# Fitting an antibody to a helical face of charges and hydrocarbon

How do you cover a surface where greasy side chains lie next to charged ones? Burying hydrocarbon is usually favorable, but burying a charge without a partner is costly. That is the problem posed by this mostly helical site on a histidine kinase/HSP90-like ATPase domain-containing protein from Helcococcus.

The target: MDNIKIDLPSNPQYLQMLRLSTASIANKVGFDIDKVEDVKVVVSEIFTYLLPDNDRILVNFDLSEKGLSICFVRNKIEKEEGLNDANFEIKKQILLYLSDDLQLEDEKITVIINKE

The starting antibody Fv: VH: EVQLVESGGGLVQPGGSLRLSCAASGFTSSFKGMHWVRQAPGKGLEWVASIISRNRKTYYADSVKGRFTISADTSKNTAYLQMNSLRAEDTAVYYCARVVIYEGGTVTLEYWGQGTLVTVSS VL: DIQMTQSPSSLSASVGDRVTITCRASQSVYYTLAWYQQKPGKAPKLLIYSASSLGSGVPSRFSGSRSGTDFTLTISSLQPEDFATYYCQQSLNLPFTFGQGTKVEIK

In silico complex, binder last:
């Protein structure tokens, strides 16, 4: 099982580099074209969610024969009821269609995407 | 070019069963989610059921829970709605609607079939 | 469940008029709001997604906006082909719920 870590400044200019890295990793795992696009969307939605409230974003990819586990390390400051709550709930709905499991913890967000 | 076609509607007595099909054609990829939405004569739109292709999780409106079953055959790019224990209030045009996911946006019911009429009467 | 209340239930307007339809959510749905057009005997057609984004092939005379839990569909200059019923729909939580519809009739 390979582990790949990508540590980025929390800045939107790095989103495309993360997407390209994600596509390469998903290809290595053996995802088909549609699933590679799904993984890229998943990574984009979580990265953009984390941008406002973090200095750095650490992304851990765990590769296996079953698929991919992607863990985002976060510092989250709960904002007043409103935009941030809605933004995550909306992204959670998207993730429901594109992933097999979503695990939310105080310091990390983990998404499981299986090949099959 | 892209098309959703519902079939399987008809006249049925209360307590009867029907199976609706929603066949997709012209799409370049398999559907990620499919929903059934119905419209009683002269009434508005009502969500009925949904299925997520990836994990086959299903969701139902309270009005149909326990009586209707949504399923999918991704190899045929087709979704189904098995309707059991039909009641007069189930009389409606049944539409299938295909999910599109917009990056940075929302889960959207973008493509709709033309509907199939289900009439439940004695 | 999240209730969507549309107003008005119906309206009559002339070609060229500016038409405004409102939809109020019973709780915040943020921008997870779509607008659909339905002509008699036809399936609903997506007009607006994410509160304000124009659907594919939809004329620019259609626009959507949000203020809190209030959403507005605007037709800047009504055309003869815009005679239809319009529905809003929230997609924050299942069950997805629709407004009761607004019928637009041409005078």
């Amino acid at each position: 099982m390979d582990n790949i870590k990508i540590d980025l400044p929390s800045n939107p200019q790095y989103l495309q580099m993360l997407r390209l890295s994600t596509a390469s990793i998903a290809n290595k795992v053996g995802f088909d074209i549609d699933k590679v696009e799904d993984v890229k969307v998943v990574v984009s939605e979580i990265f953009t969610y984390l941008l406002p409230d973090n200095d750095r974003i650490l992304v851990n990819f765990d590769l296996s024969e079953k698929g991919l586990s992607i863990c985002f390390v976060r510092n989250k400051i709960e904002k007043e009821e409103g935009l941030n709550d809605a933004n995550f709930e909306i992204k959670k709905q998207i993730l429901l269609y594109l992933s097999d499991d979503l695990q939310l913890e105080d310091e990390k967000i983990t998404v499981i995407i299986n090949k099959e | 070019e892209v098309q959703l076609v519902e079939s399987g509607g008809g006249l049925v007595q209360p307590g009867g069963s029907l199976r609706l099909s929603c066949a997709a054609s012209g799409f370049t990829s398999s559907f990620k989610g499919m929903h059934w939405v119905r419209q009683a004569p002269g009434k508005g739109l009502e969500w009925v059921a949904s299925i997520i292709s990836r994990n086959r999780k299903t969701y139902y409106a309270d009005s149909v829970k326990g009586r209707f079953t949504i399923s999918a055959d991704t190899s045929k790019n087709t979704a189904y709605l098995q309707m059991n224990s039909l009641r007069a209030e189930d009389t409606a045009v049944y539409y299938c609607a295909r999910v599109v996911i917009y990056e940075g946006g929302t889960v959207t019911l973008e493509y709709w079939g033309q509907g199939t009429l289900v009439t439940v009467s004695s | 469940d999240i209730q969507m209340t549309q107003s008005p239930s119906s309206l009559s307007a002339s070609v060229g008029d500016r038409v405004t339809i409102t939809c109020r959510a019973s709780q915040s749905v943020y921008y997870t709001l779509a607008w659909y057009q339905q002509k008699p005997g036809k399936a609903p057609k997506l007009l607006i997604y994410s509160a304000s984004s124009l659907g594919s092939g939809v004329p620019s005379r259609f626009s959507g906006s949000r203020s809190g839990t209030d959403f507005t569909l605007t037709i800047s200059s009504l055309q003869p082909e815009d005679f239809a019923t319009y529905y809003c729909q929230q997609s924050l939580n299942l069950p997805f719920t629709f407004g009761q519809g607004t019928k637009v009739e041409i005078k």

All structures and outcomes here come from computation, with nothing measured. H: and L: mark the antibody's heavy and light chains, each numbered sequentially, and target residues have no prefix. Each step is compared with the parent, the best design so far.

At the outset, the heavy chain surrounds I94, Y97 and L98 and reaches charged residues nearby, while the light chain covers A86, E89 and I90.

## The light-chain edge and the CDR-H3 tip

Can L:Y30P with L:L94S be regarded as beneficial for engaging the target? Yes, the prediction improves, and this becomes the parent. Proline in CDR-L1 rests against A86 and I90 just as tyrosine did, so that patch seems not to need an aromatic ring. Position L:94, in CDR-L3, has no lasting contact either way. Elsewhere, H:N55 gains a hydrogen bond to the L96 backbone, and H:R54 comes near the like-charged K35. Neither change can be credited alone.

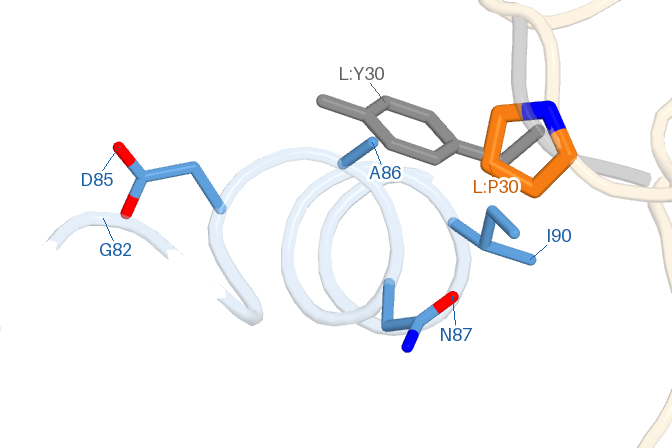
L:Y30P beside A86, N87 and I90, with the old side chain gray, the new one orange and target residues blue. Dashes in these pictures mark polar contacts in a single prediction; a bond that most other predictions lack is treated as absent in the text.

Briefly, what do H:G104N and L:L92H do to binding? They impair it severely in the prediction. In the parent, H:G104 at the CDR-H3 tip hydrogen-bonds to E45 through its backbone, and L:L92 in CDR-L3 leans on E89. The variant cannot be placed reliably, so its contacts are unknown. The tip may need glycine's flexibility, or histidine may be a poor substitute for leucine.

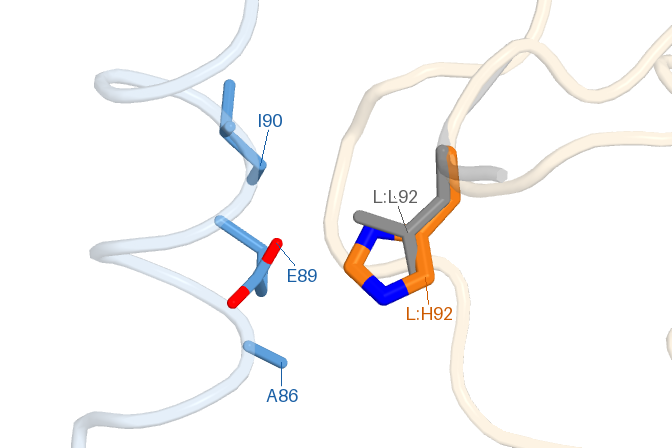
L:L92H, laid onto the parent's pose, near A86, E89 and I90.

## CDR-H1 and CDR-H2

If you tried H:K32I, what would you anticipate? A large decline in predicted binding. This CDR-H1 lysine does two jobs, laying its hydrocarbon stem against L98 and pairing its charge with D38. Isoleucine keeps only the first, and CDR-H3 also loses contacts with V41 and I94. Since this is a lone change, it is good evidence that the charge pair matters.

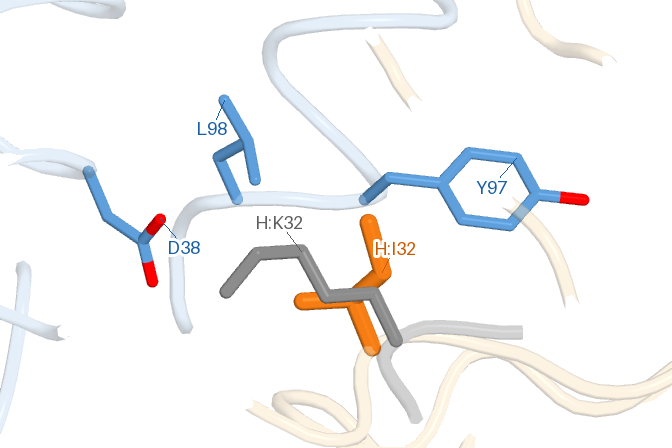
H:K32I with D38, Y97 and L98.

After H:T28V and H:G33A, does the binder hold the target more or less avidly? Less avidly, the model suggests. Position H:28 stays off the target, while the new methyl at H:33 presses on Y97, which glycine only grazed. H:K32 gains a salt bridge to D34, but H:H35 loses its hydrogen bond to Y97 and H:I52 leaves L96. The methyl may crowd the tyrosine, although it is not tested alone.

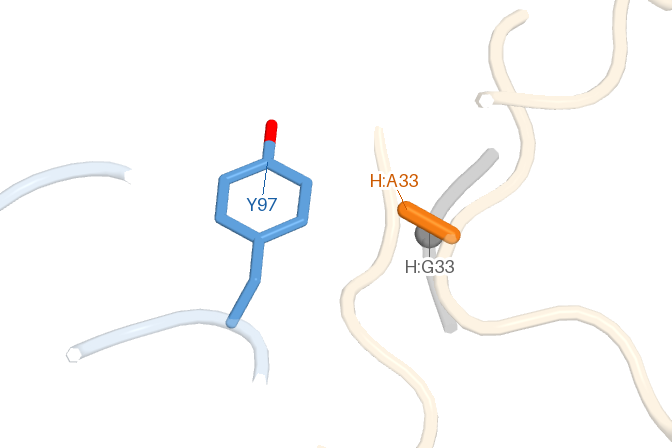
H:G33A next to Y97.

If H:N55Q were made, would you call the binder stronger or weaker? Neither, as predicted binding is comparable. The CDR-H2 asparagine hydrogen-bonds to the L96 backbone. The longer glutamine instead bonds to S99 and lies against L96 and D100. Polar contacts at a rim compete with water, which may be why the extra ones bring no gain. The parent keeps asparagine.

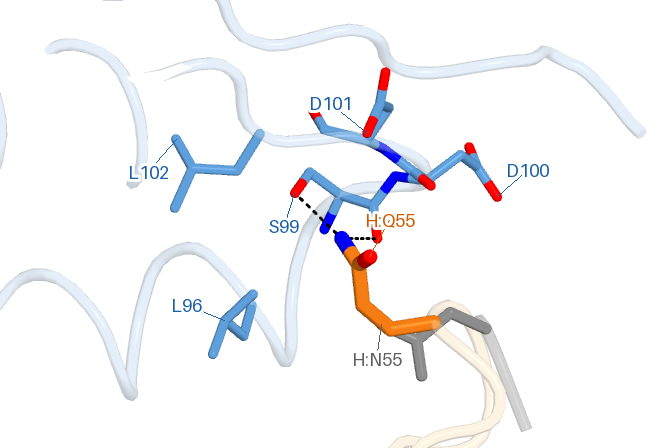
H:N55Q among L96, S99 and D100.

## CDR-H3 and the neighboring loops

Can H:G104P with L:T32L be considered beneficial? No, the pair is predicted to be detrimental. Proline has no backbone NH to donate, and the hydrogen bond to E45 disappears, along with the one from H:E103 to S44. Leucine in CDR-L1 touches I90 as threonine did, while L:P30 slips off A86. Both replacements of H:G104 fit a preference for glycine, but each comes with a second change.

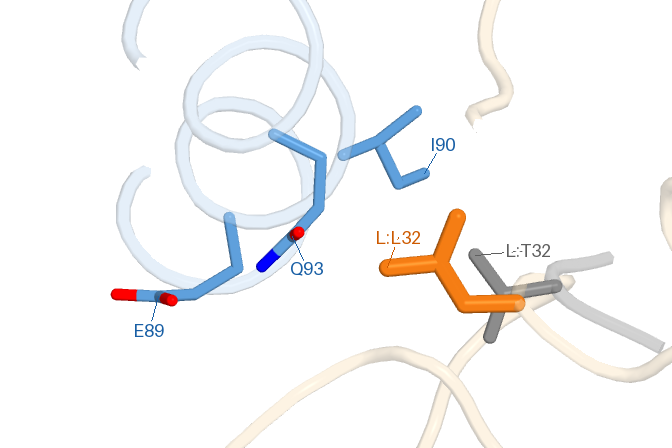
L:T32L near E89, I90 and Q93.

In short, how does H:E103P affect binding? It has essentially no predicted effect, and the glutamate stays. Proline keeps the contact with V41 but gives up a salt bridge to R19 and a hydrogen bond to S44. It also removes a negative charge from beside E45, so relief from repulsion may offset those losses.

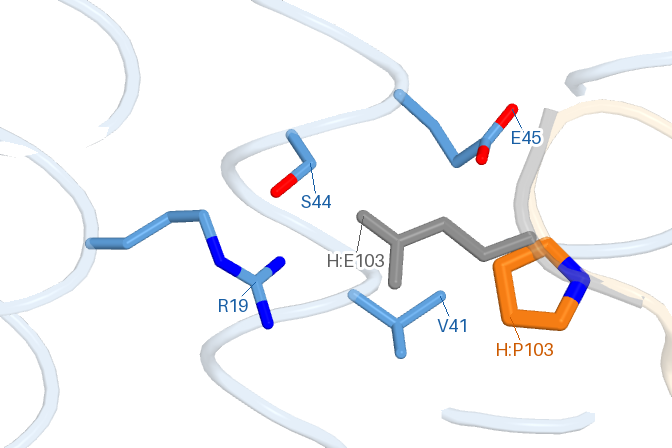
H:E103P with R19, V41, S44 and E45.

What would you expect from trying H:S29I with L:L92F? A decline in computed binding. Phenylalanine extends leucine's E89 contact to A86 and I90, and the backbones of L:S91 and L:F92 bond to Q93. In CDR-H1, isoleucine presses on D34, which serine hardly reached, and H:N55 loses its bond to L96. Hydrocarbon against a carboxylate could be the cost.

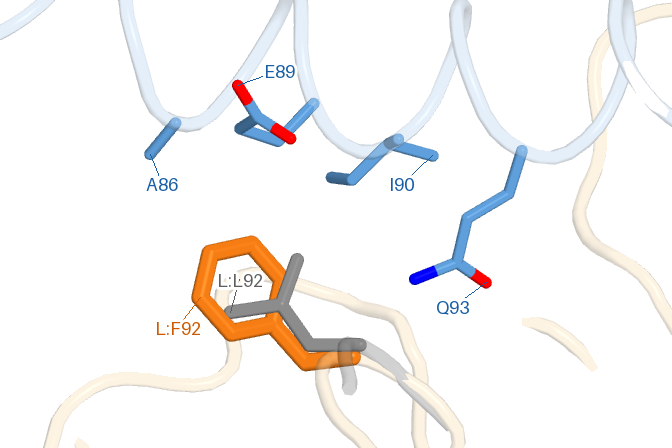
L:L92F with A86, E89, I90 and Q93.

After H:I101V and L:L92F, is the target bound more or less avidly? More avidly, by prediction, and both changes enter the parent. The smaller valine in CDR-H3 still reaches I94, Y97 and L98, and H:K32 adds a salt bridge to D34. Phenylalanine makes the same contacts as in the previous step, and H:N55 again loses its bond. The opposite outcomes thus point to the accompanying changes, leaving the ring's own contribution unsettled.

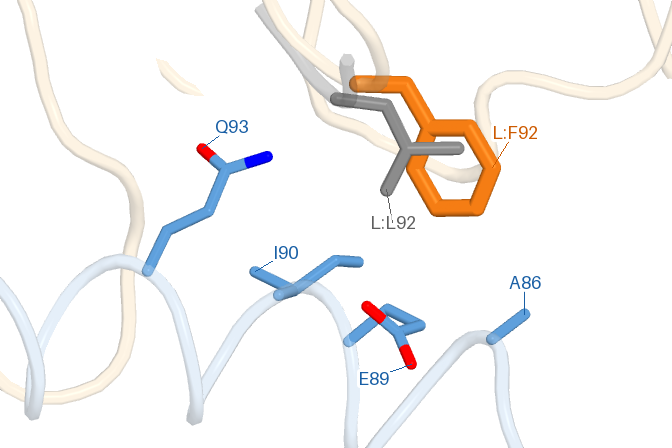
L:L92F, here in the H:I101V variant, beside A86, E89, I90 and Q93.

Would H:V99A make a stronger or weaker binder? Neither, according to the model, so valine remains. At the base of CDR-H3, alanine still touches Y97, suggesting that a small side chain suffices. CDR-H2 gains contacts with L96 and S99, while the salt bridge from H:K32 to D34 goes.

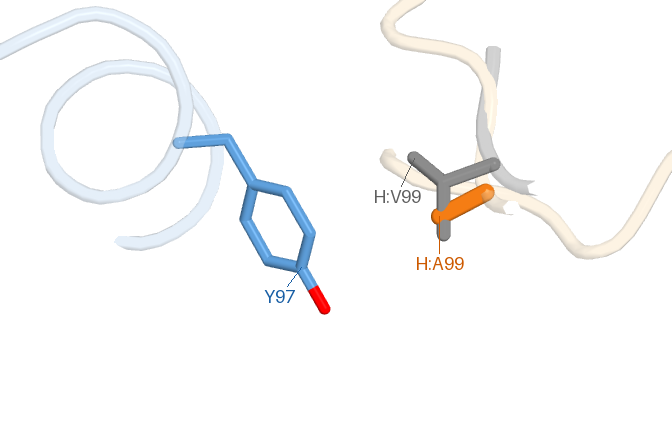
H:V99A against Y97.

Can H:V99I with H:E103I be regarded as helpful? No, it is predicted to be strongly detrimental. The parent's valine touches Y97 and its glutamate engages R19, V41 and S44, but the variant has no dependable pose to compare. Proline was tolerated at H:103, so losing the charge is an unlikely explanation by itself. Isoleucine may crowd Y97, or fit badly at the loop's tip.

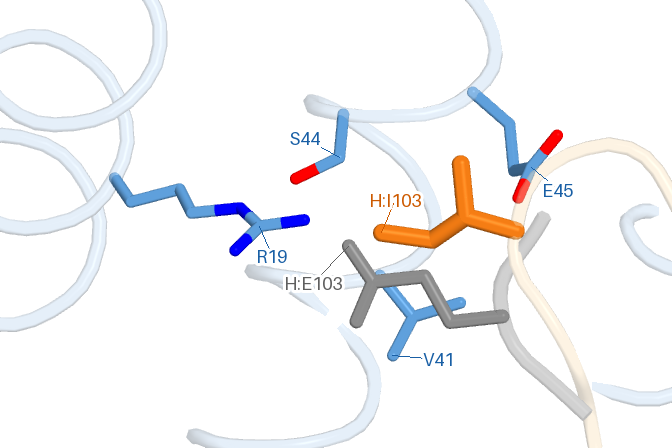
H:E103I near R19, V41, S44 and E45.

Briefly, what does H:T106G do to binding? It improves the prediction, and the change carries forward. Both threonine and glycine only brush I90 and I94, so direct contacts do not explain the gain. Glycine may let CDR-H3 settle differently. L:Y31 now reaches A86, L:T32 reaches Q93 and H:S30 meets D34, while the H:K32 bridge to D34 and contacts from H:I52 to L96 and L:P30 to I90 lapse.

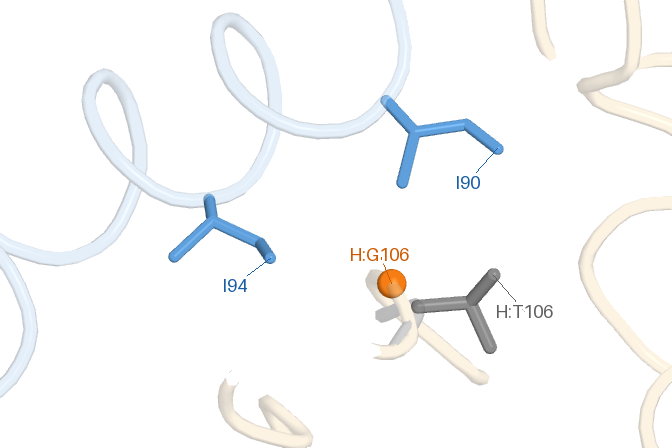
H:T106G beside I90 and I94.

## Around CDR-L3

If you tried L:N93S, what would you anticipate? Essentially no change in predicted binding. Neither small polar residue keeps in contact with the target, and the parent retains asparagine.

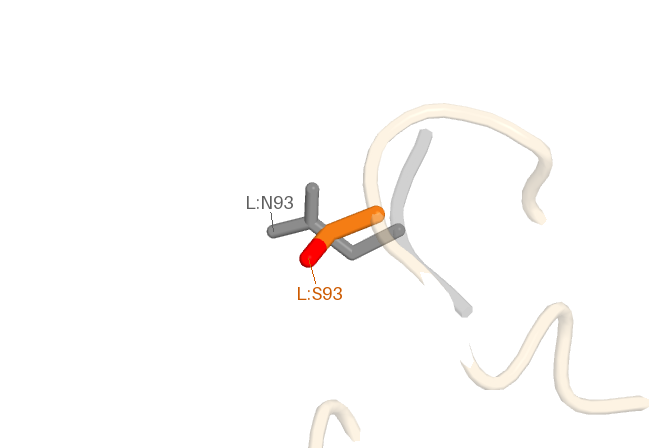
L:N93S, with no target residue near enough to draw.

After H:G105L and L:F92I, does the binder engage more or less avidly? Apparently neither: modelled binding holds level, and the pair is not kept. Like glycine, leucine in CDR-H3 only skims I90 and I94. Isoleucine preserves the E89 contact, which in this parent is phenylalanine's only steady one. Gains at D34 and L96 accompany losses at Q93 and I94.

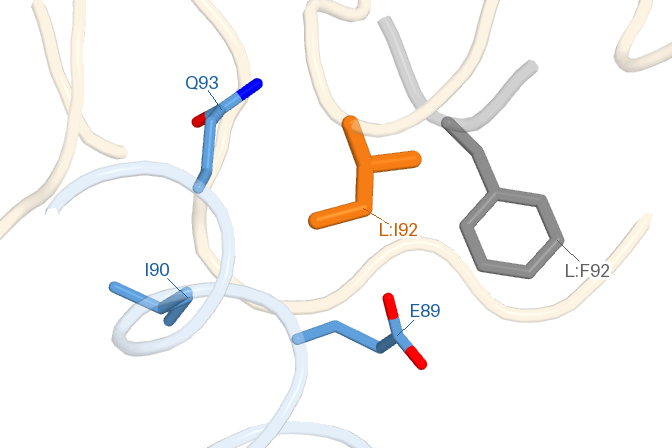
L:F92I with E89, I90 and Q93.

## What this surface wants

The best design carries L:Y30P, L:L94S, L:L92F, H:I101V and H:T106G. It is predicted to bind far better than the start, with a confidently modelled interface.

Its sequence: VH: EVQLVESGGGLVQPGGSLRLSCAASGFTSSFKGMHWVRQAPGKGLEWVASIISRNRKTYYADSVKGRFTISADTSKNTAYLQMNSLRAEDTAVYYCARVVVYEGGGVTLEYWGQGTLVTVSS VL: DIQMTQSPSSLSASVGDRVTITCRASQSVPYTLAWYQQKPGKAPKLLIYSASSLGSGVPSRFSGSRSGTDFTLTISSLQPEDFATYYCQQSFNSPFTFGQGTKVEIK

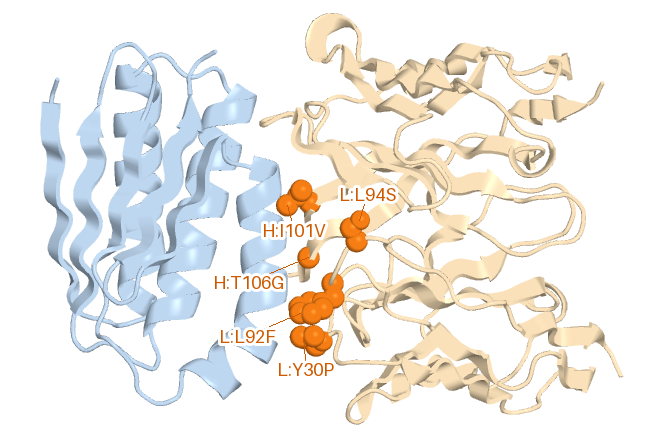
The final complex, with the target pale blue, the binder pale orange and changed side chains as orange spheres.

The predictions favor compact hydrophobic residues at H:99 and H:101 against the I94, Y97 and L98 patch, supported by H:I52, H:V107 and a hydrogen bond from H:H35 to Y97. The clearest requirement is lysine at H:32, pairing with D38. H:R54 also pairs with D100, though it is never varied, whereas the bridge from H:E103 to R19 looks dispensable.

Glycine is favored at H:106 and, less certainly, at H:33 and H:104. On the light chain, L:P30 and L:Y31 cover the region around A86 and I90, and L:92 suits a hydrophobic side chain against E89, not necessarily an aromatic one.

Above all, the predictions argue against trading the H:K32 charge for hydrocarbon. Paired changes also suggest avoiding extra bulk beside Y97, a greasy residue at H:29 against D34, and disturbance of the backbone that meets E45.